The starting design was a helical minibinder of 65 residues that lay with its second helix against a winged helix-turn-helix transcriptional regulator from Pseudalkalibacillus caeni, or possibly a single domain of that protein. Nothing was tested at the bench, so all the structures and effects on binding are computed predictions.

The target sequence: MEHIKLTLDVICGKWKWAILVTLYEETLRFGELKKRIPKIPHQSLIKQIKELEKDGLVHRQSYKAVPPEVEYSLTTYGRSVIGLLEEMAEWGYRHRNITREKISDFKKDQFSV

The starting binder sequence: MSEREKLLEELDEMYDYAEEKIGDLPNDILDDFAAIDFDLDDGKDLDDIKKKMKKLRKKIDKAIN

At one end of helix 2, the binder's N27, L30, D31 and A34 covered the target's F30, G31, K34 and K35. At the other, its D37, F38, D41 and D42 met a patch formed by the target's I46, I49, K50, R60 and Y72. Helix 1 reached in with D12 and Y15, which touched the target's Q43 and H42 respectively, and the backbone of L25, in the connecting loop, hydrogen-bonded to the target's K35. Each trial was made on the best design so far, the parent, and every mutation was in the binder.

Trial 1 paired D31T with D42V, and the predicted consequence for complex formation was a large loss. In the parent, D31 hydrogen-bonded to the backbone of the target's G31, and D42 formed a salt bridge with its R60. The variant could not be placed reliably on the target. Both carboxylates had given way to β-branched side chains, which tend to sit poorly in helices, and either change could have done the damage.

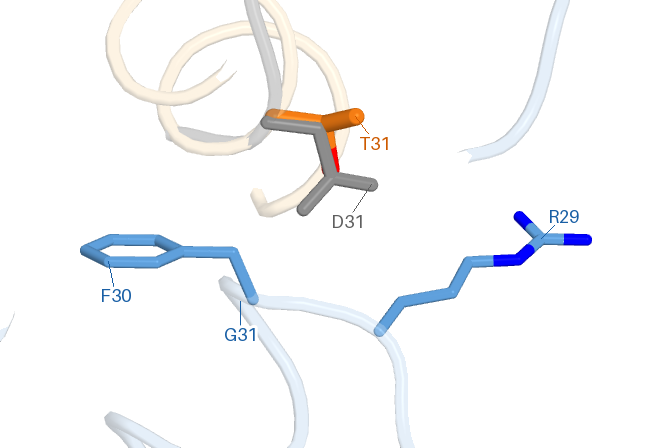
D31T near the target's R29, F30 and G31, with the variant laid onto the parent's pose, the old side chain in gray, the new one in orange and target residues in blue. Each close-up shows one of several predicted models, with close polar atoms joined by dashes; the text goes by what most predictions agree on, which may be fewer bonds.

Given F38M, the variant in trial 2 was expected to fall far short of the parent in binding. The phenyl ring had rested against the target's I49, K50, R60 and Y72, spanning helix and strands, whereas with methionine no dependable binding mode emerged. A flexible hydrophobic chain was apparently no substitute for a broad, rigid ring.

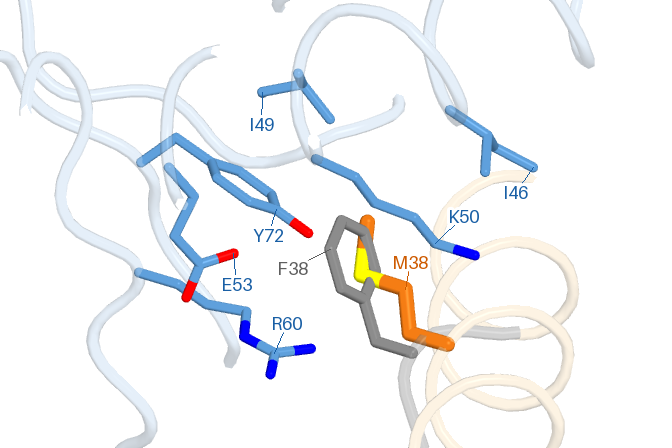
F38M among the target's I46, I49, K50, E53, R60 and Y72.

Trial 3 assessed D37N, and the binder badly underperformed the parent in predicted binding. D37 had lain against the target's I46 and paired with its K50. Asparagine kept the I46 contact but, being neutral, gave up the salt bridge. It found no new partner in exchange, which may explain the cost of so conservative a change.

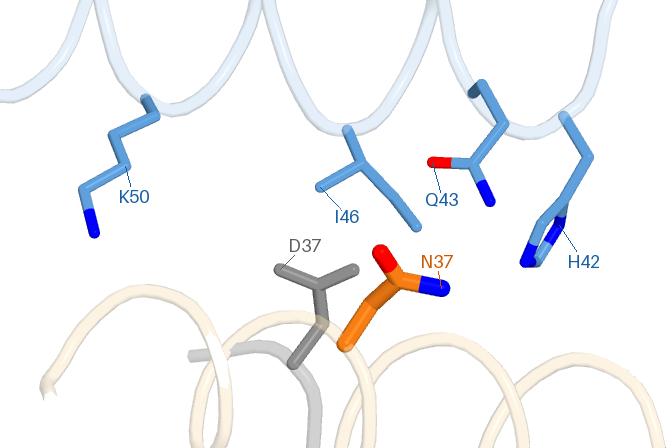
D37N beside the target's H42, Q43, I46 and K50.

In trial 4, D37E brought a loss in computed binding. Glutamate still touched the target's I46, but it hydrogen-bonded to H42 and Q43 instead of pairing with K50. The binder's D41 picked up a salt bridge to that lysine, while its L30 and F38 gained contacts with the target's K35 and I46 respectively. These contacts do not readily explain the loss, but keeping the charge was evidently not enough.

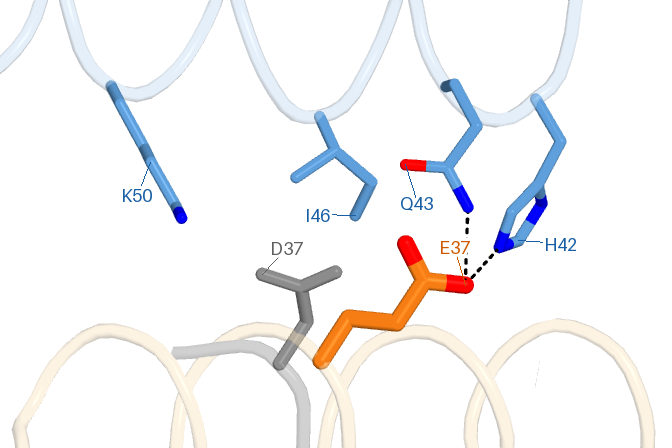
D37E with the target's H42, Q43, I46 and K50.

With Y15W, in trial 5, the variant was expected to bind about as well as the parent. Tyrosine had touched only the target's H42, and the larger indole reached F30 and I46 too. The binder's E19 gained polar contacts with the target's K34 and H42, and its L30 met the target's K35, but the links from binder D12 to target Q43 and from binder D42 to target R60 disappeared. Gains and losses may have cancelled, and the mutation was not kept.

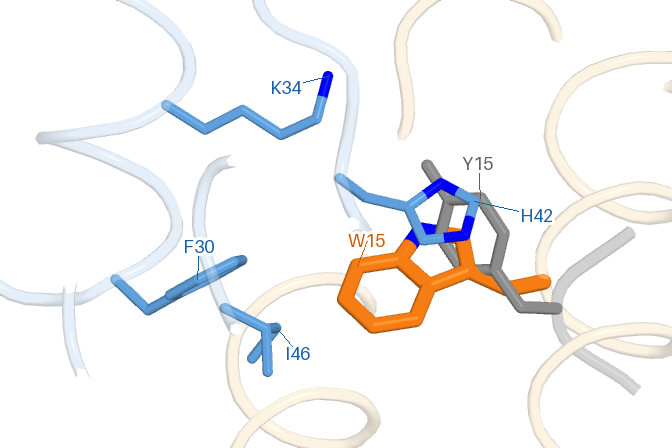
Y15W near the target's F30, K34, H42 and I46.

Trial 6 tested D31I with F38N, and the binder did far worse than the parent in modelled binding. Isoleucine could not supply the side-chain hydrogen bond to the target's G31 backbone, and asparagine put a small polar group where the ring had met the target's I49 and its neighbours. No credible pose remained, and the two effects could not be separated.

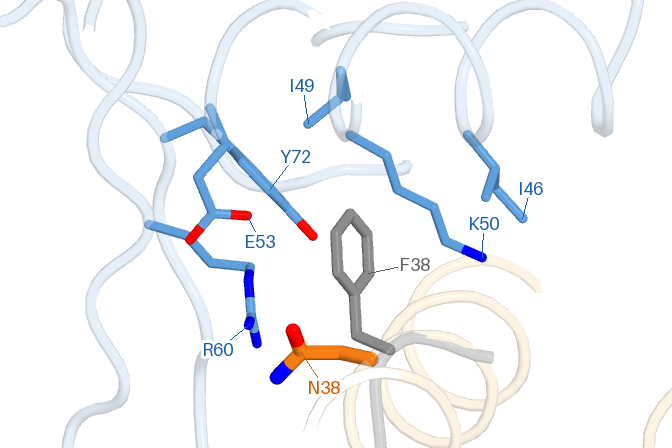
F38N, with the variant laid onto the parent's pose, among the target's I46, I49, K50, E53, R60 and Y72.

The predicted result of F38L, in trial 7, was a large loss of binding. Leucine is hydrophobic and comfortable in a helix, yet the variant had no well-defined position on the target. Shorter than phenylalanine and lacking its flat face, it probably could not cover the surface running from the target's I49 and K50 across to R60 and Y72.

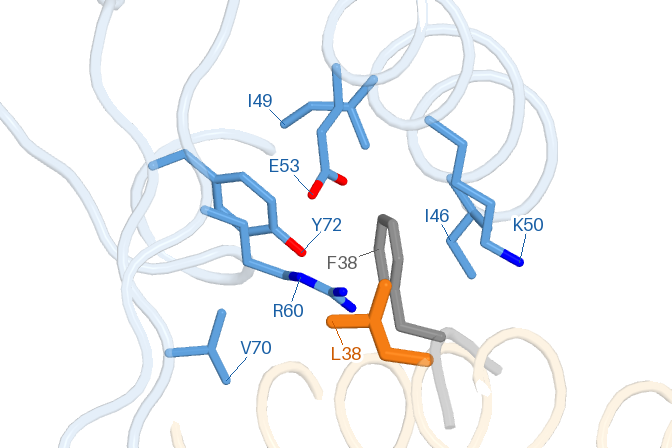
F38L with the target's I46, I49, K50, E53, R60, V70 and Y72.

Carrying F38A, the variant in trial 8 was expected to bind far more weakly than the parent. Of the ring's partners on the target, alanine retained only R60. The binder's N27 gained a hydrogen bond to the target's E32, and its D31 came against the target's R29, but these additions at the other end of the helix seemingly could not repay the lost packing.

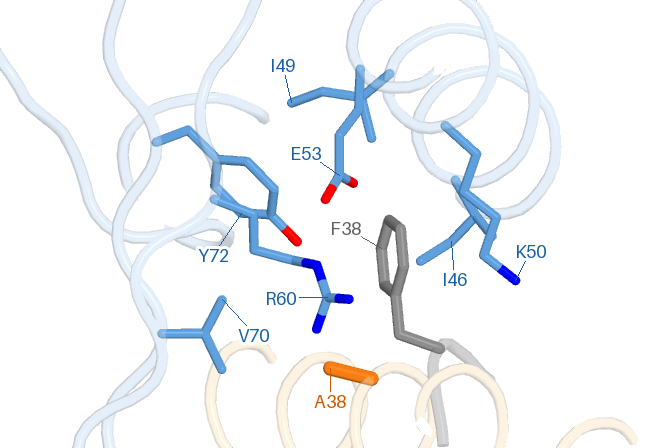
F38A with the target's I46, I49, K50, E53, R60, V70 and Y72.

Trial 9 assessed N27K together with D37W, and predicted binding dropped far below the parent's. N27 had sat against the target's G31 and K35, and D37 against its I46 and K50. The new complex was too uncertain for contacts to be read. A lysine beside the target's K35 might be repelled, and a tryptophan might crowd its I46, but neither mutation was tried alone.

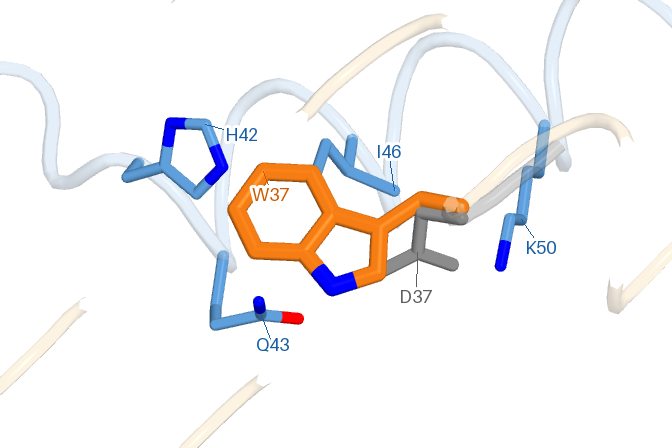
D37W, with the variant superposed on the parent's pose, near the target's H42, Q43, I46 and K50.

In trial 10, Y15L and D31F together meant a large computed loss for complex formation. They replaced the ring that touched the target's H42 and the carboxylate that bonded to its G31 backbone, and no trustworthy pose was found. Aspartate is well suited to accepting hydrogen bonds from exposed backbone amides near the start of a helix, which a phenyl ring cannot mimic, though the leucine may have contributed too.

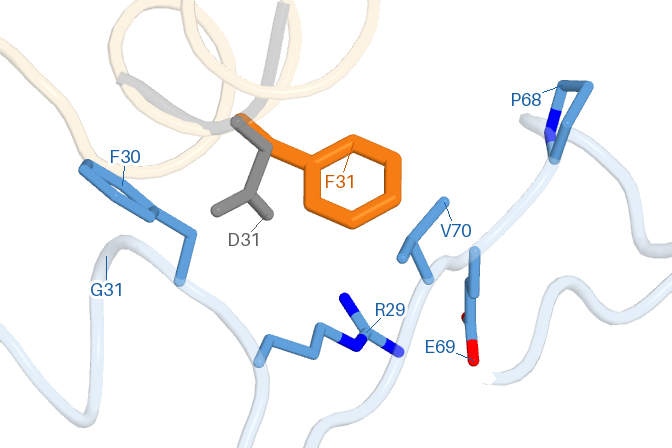
D31F, with the variant laid onto the parent's pose, beside the target's R29, F30, G31, P68, E69 and V70.

Given A35N, the variant in trial 11 was expected to surpass the parent in binding. Alanine had made no consistent contact, whereas asparagine reached V70 on a strand of the target. The longer side chain probably extended the footprint of helix 2 without sacrificing an existing interaction. A35N was carried forward into the new parent.

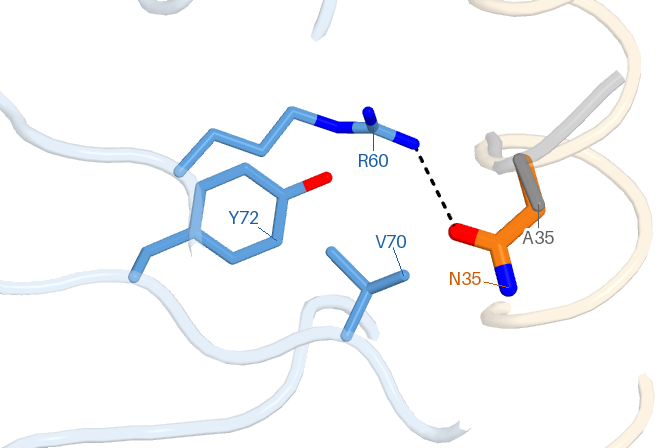
A35N near the target's R60, V70 and Y72.

Trial 12 tested D12K with K52R, and the binder outperformed the parent in predicted binding. At position 12, a hydrogen bond to the target's Q43 became a packing contact with the same residue. At position 52, in helix 3, neither lysine nor arginine touched the target consistently. The contacts leave the gain unexplained, and it cannot be assigned to either mutation. Both were kept.

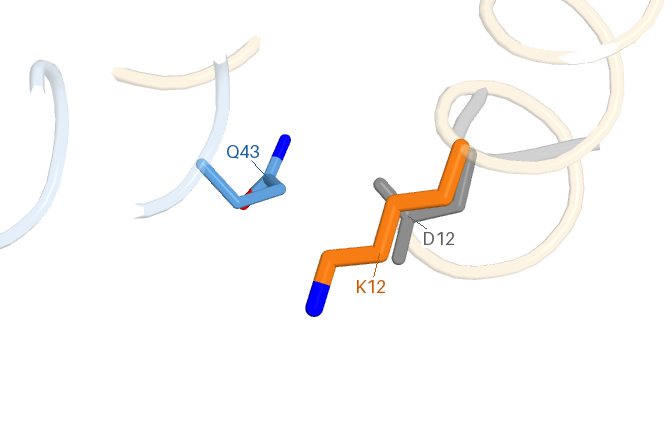
D12K beside the target's Q43.

For F33N with D37S, in trial 13, the modelled consequence was a large loss of binding. F33 had only grazed the target's H42, while D37 in this parent hydrogen-bonded to the target's Q43 as well as engaging I46 and K50. The binder shifted, bringing N33 against the target's P68 and S37 against its P67, and the binder's D41 lost its packing against the target's K50. Serine may have been too short to hold the old partners, or F33 may have supported the binder's own fold.

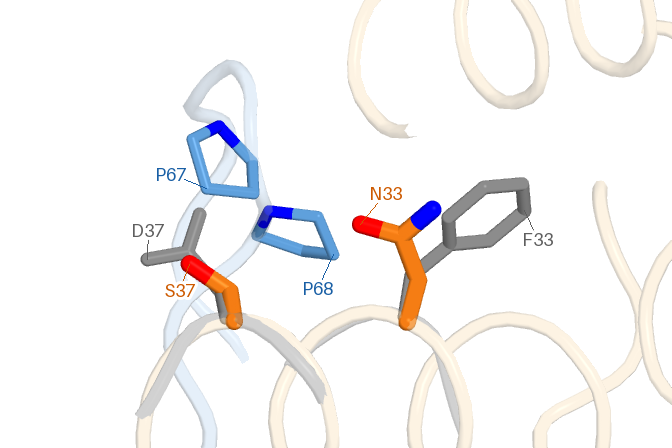
D37S and F33N near the target's P67 and P68, with the parent laid onto the new pose.

With D37Q, the variant in trial 14 was expected to bind better than the parent. Glutamine kept the hydrogen bond to the target's Q43 and the contact with I46, and the binder's L30 gained packing against the target's K35. The salt bridge from position 37 to the target's K50 was gone, so a charge here was dispensable, at least in this parent. Glutamine's extra methylene may let it reach Q43 where asparagine had not. Glutamate had also reached Q43 and still lost ground, but both earlier mutations were made on the starting design, so the background may matter as well as the chemistry. D37Q was carried forward.

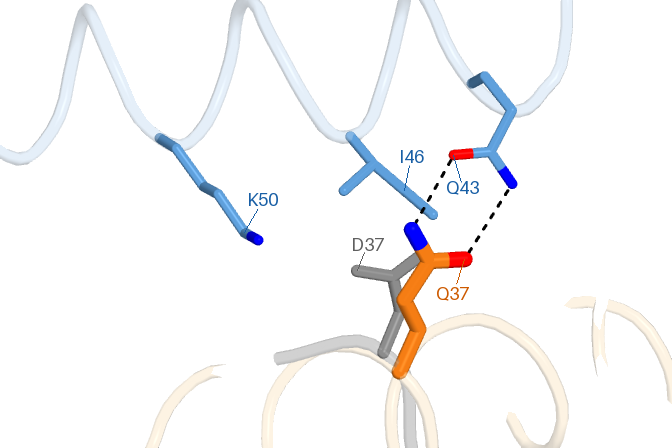
D37Q with the target's Q43, I46 and K50.

Trial 15 assessed Y15K, and the binder underperformed the parent in computed binding. Lysine still lay against the target's H42, but the target's K35 lost both its salt bridge with the binder's D24 and its contact with the binder's L30. Since tryptophan had been tolerated, an aromatic face may suit this spot better than a flexible cation close to the target's own lysines.

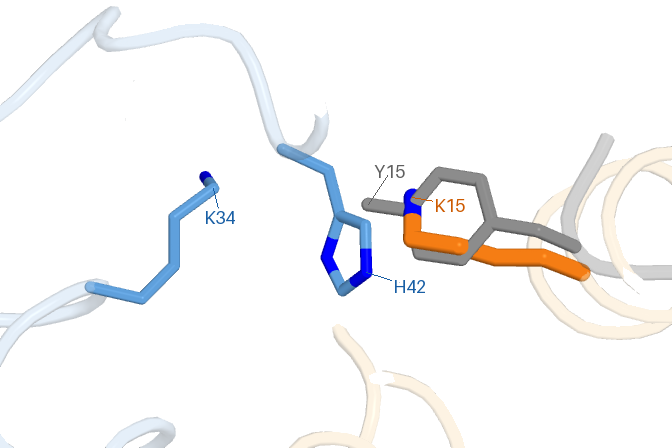
Y15K near the target's K34 and H42.

In trial 16, D41W led to a predicted loss of binding. Aspartate had both rested against the target's K50 and paired with its charge. Tryptophan touched K50 and I46, while the binder's A34 also reached the target's I46 and its D42 took up a salt bridge with K50. The extra packing apparently did not make up for removing a well-placed carboxylate, and D41 stayed.

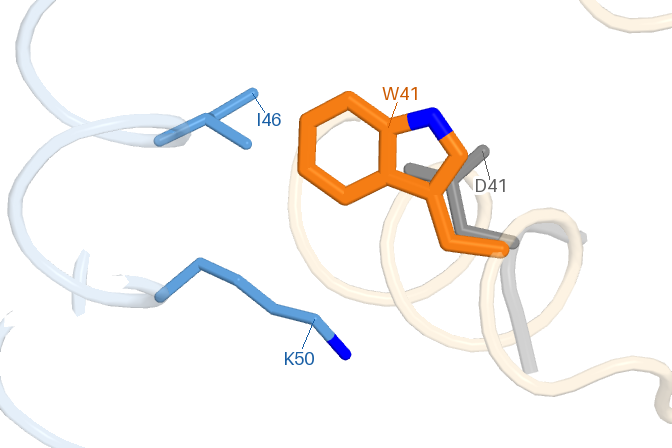
D41W beside the target's I46 and K50.

The best design overall was therefore the one from trial 14, which carried D12K, A35N, D37Q and K52R. It had a confidently modelled interface and was predicted to bind far better than the starting design.

Its sequence: MSEREKLLEELKEMYDYAEEKIGDLPNDILDDFANIQFDLDDGKDLDDIKKRMKKLRKKIDKAIN

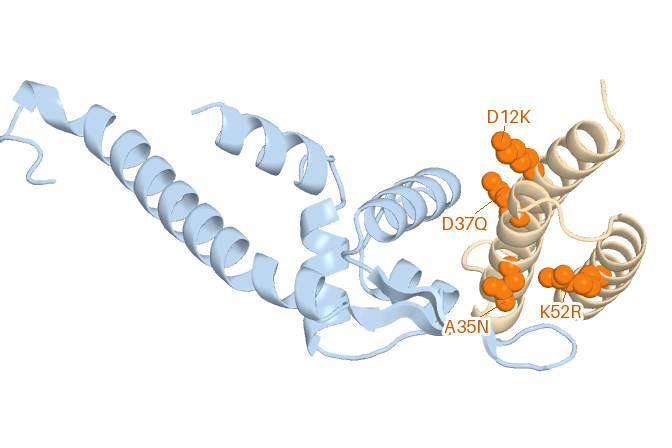
The whole final complex, with the target in pale blue, the binder in pale orange and the side chains that differ from the start as orange spheres.

Taken together, the predictions favored a helix anchored by phenylalanine at binder position 38, which in the final complex lay against the target's I46, I49, K50 and R60. Beside it they favored neutral amides: glutamine at 37, reaching the target's Q43 and I46, and asparagine at 35, touching its V70 and hydrogen-bonding to the backbone of P68. Aspartate at 41 suited the target's K50. At the other end, the binder's D31 bonded to the backbone of the target's F30 and G31, while D24, L25, N27, L30 and A34 covered the target's F30, G31, K34 and K35. An aromatic residue at binder position 15 suited the target's H42. K12 and R52 were supported only as a pair, although R52 touched the target's P68 in the final model.

The predictions argued against methionine, leucine or alanine at binder position 38, asparagine or glutamate at 37, lysine at 15 and tryptophan at 41. Every replacement of D31 also fared badly, though always alongside another mutation. Added bulk was no dependable route to better predicted binding, which favored keeping the phenyl anchor and flanking it with polar side chains long enough to reach their partners.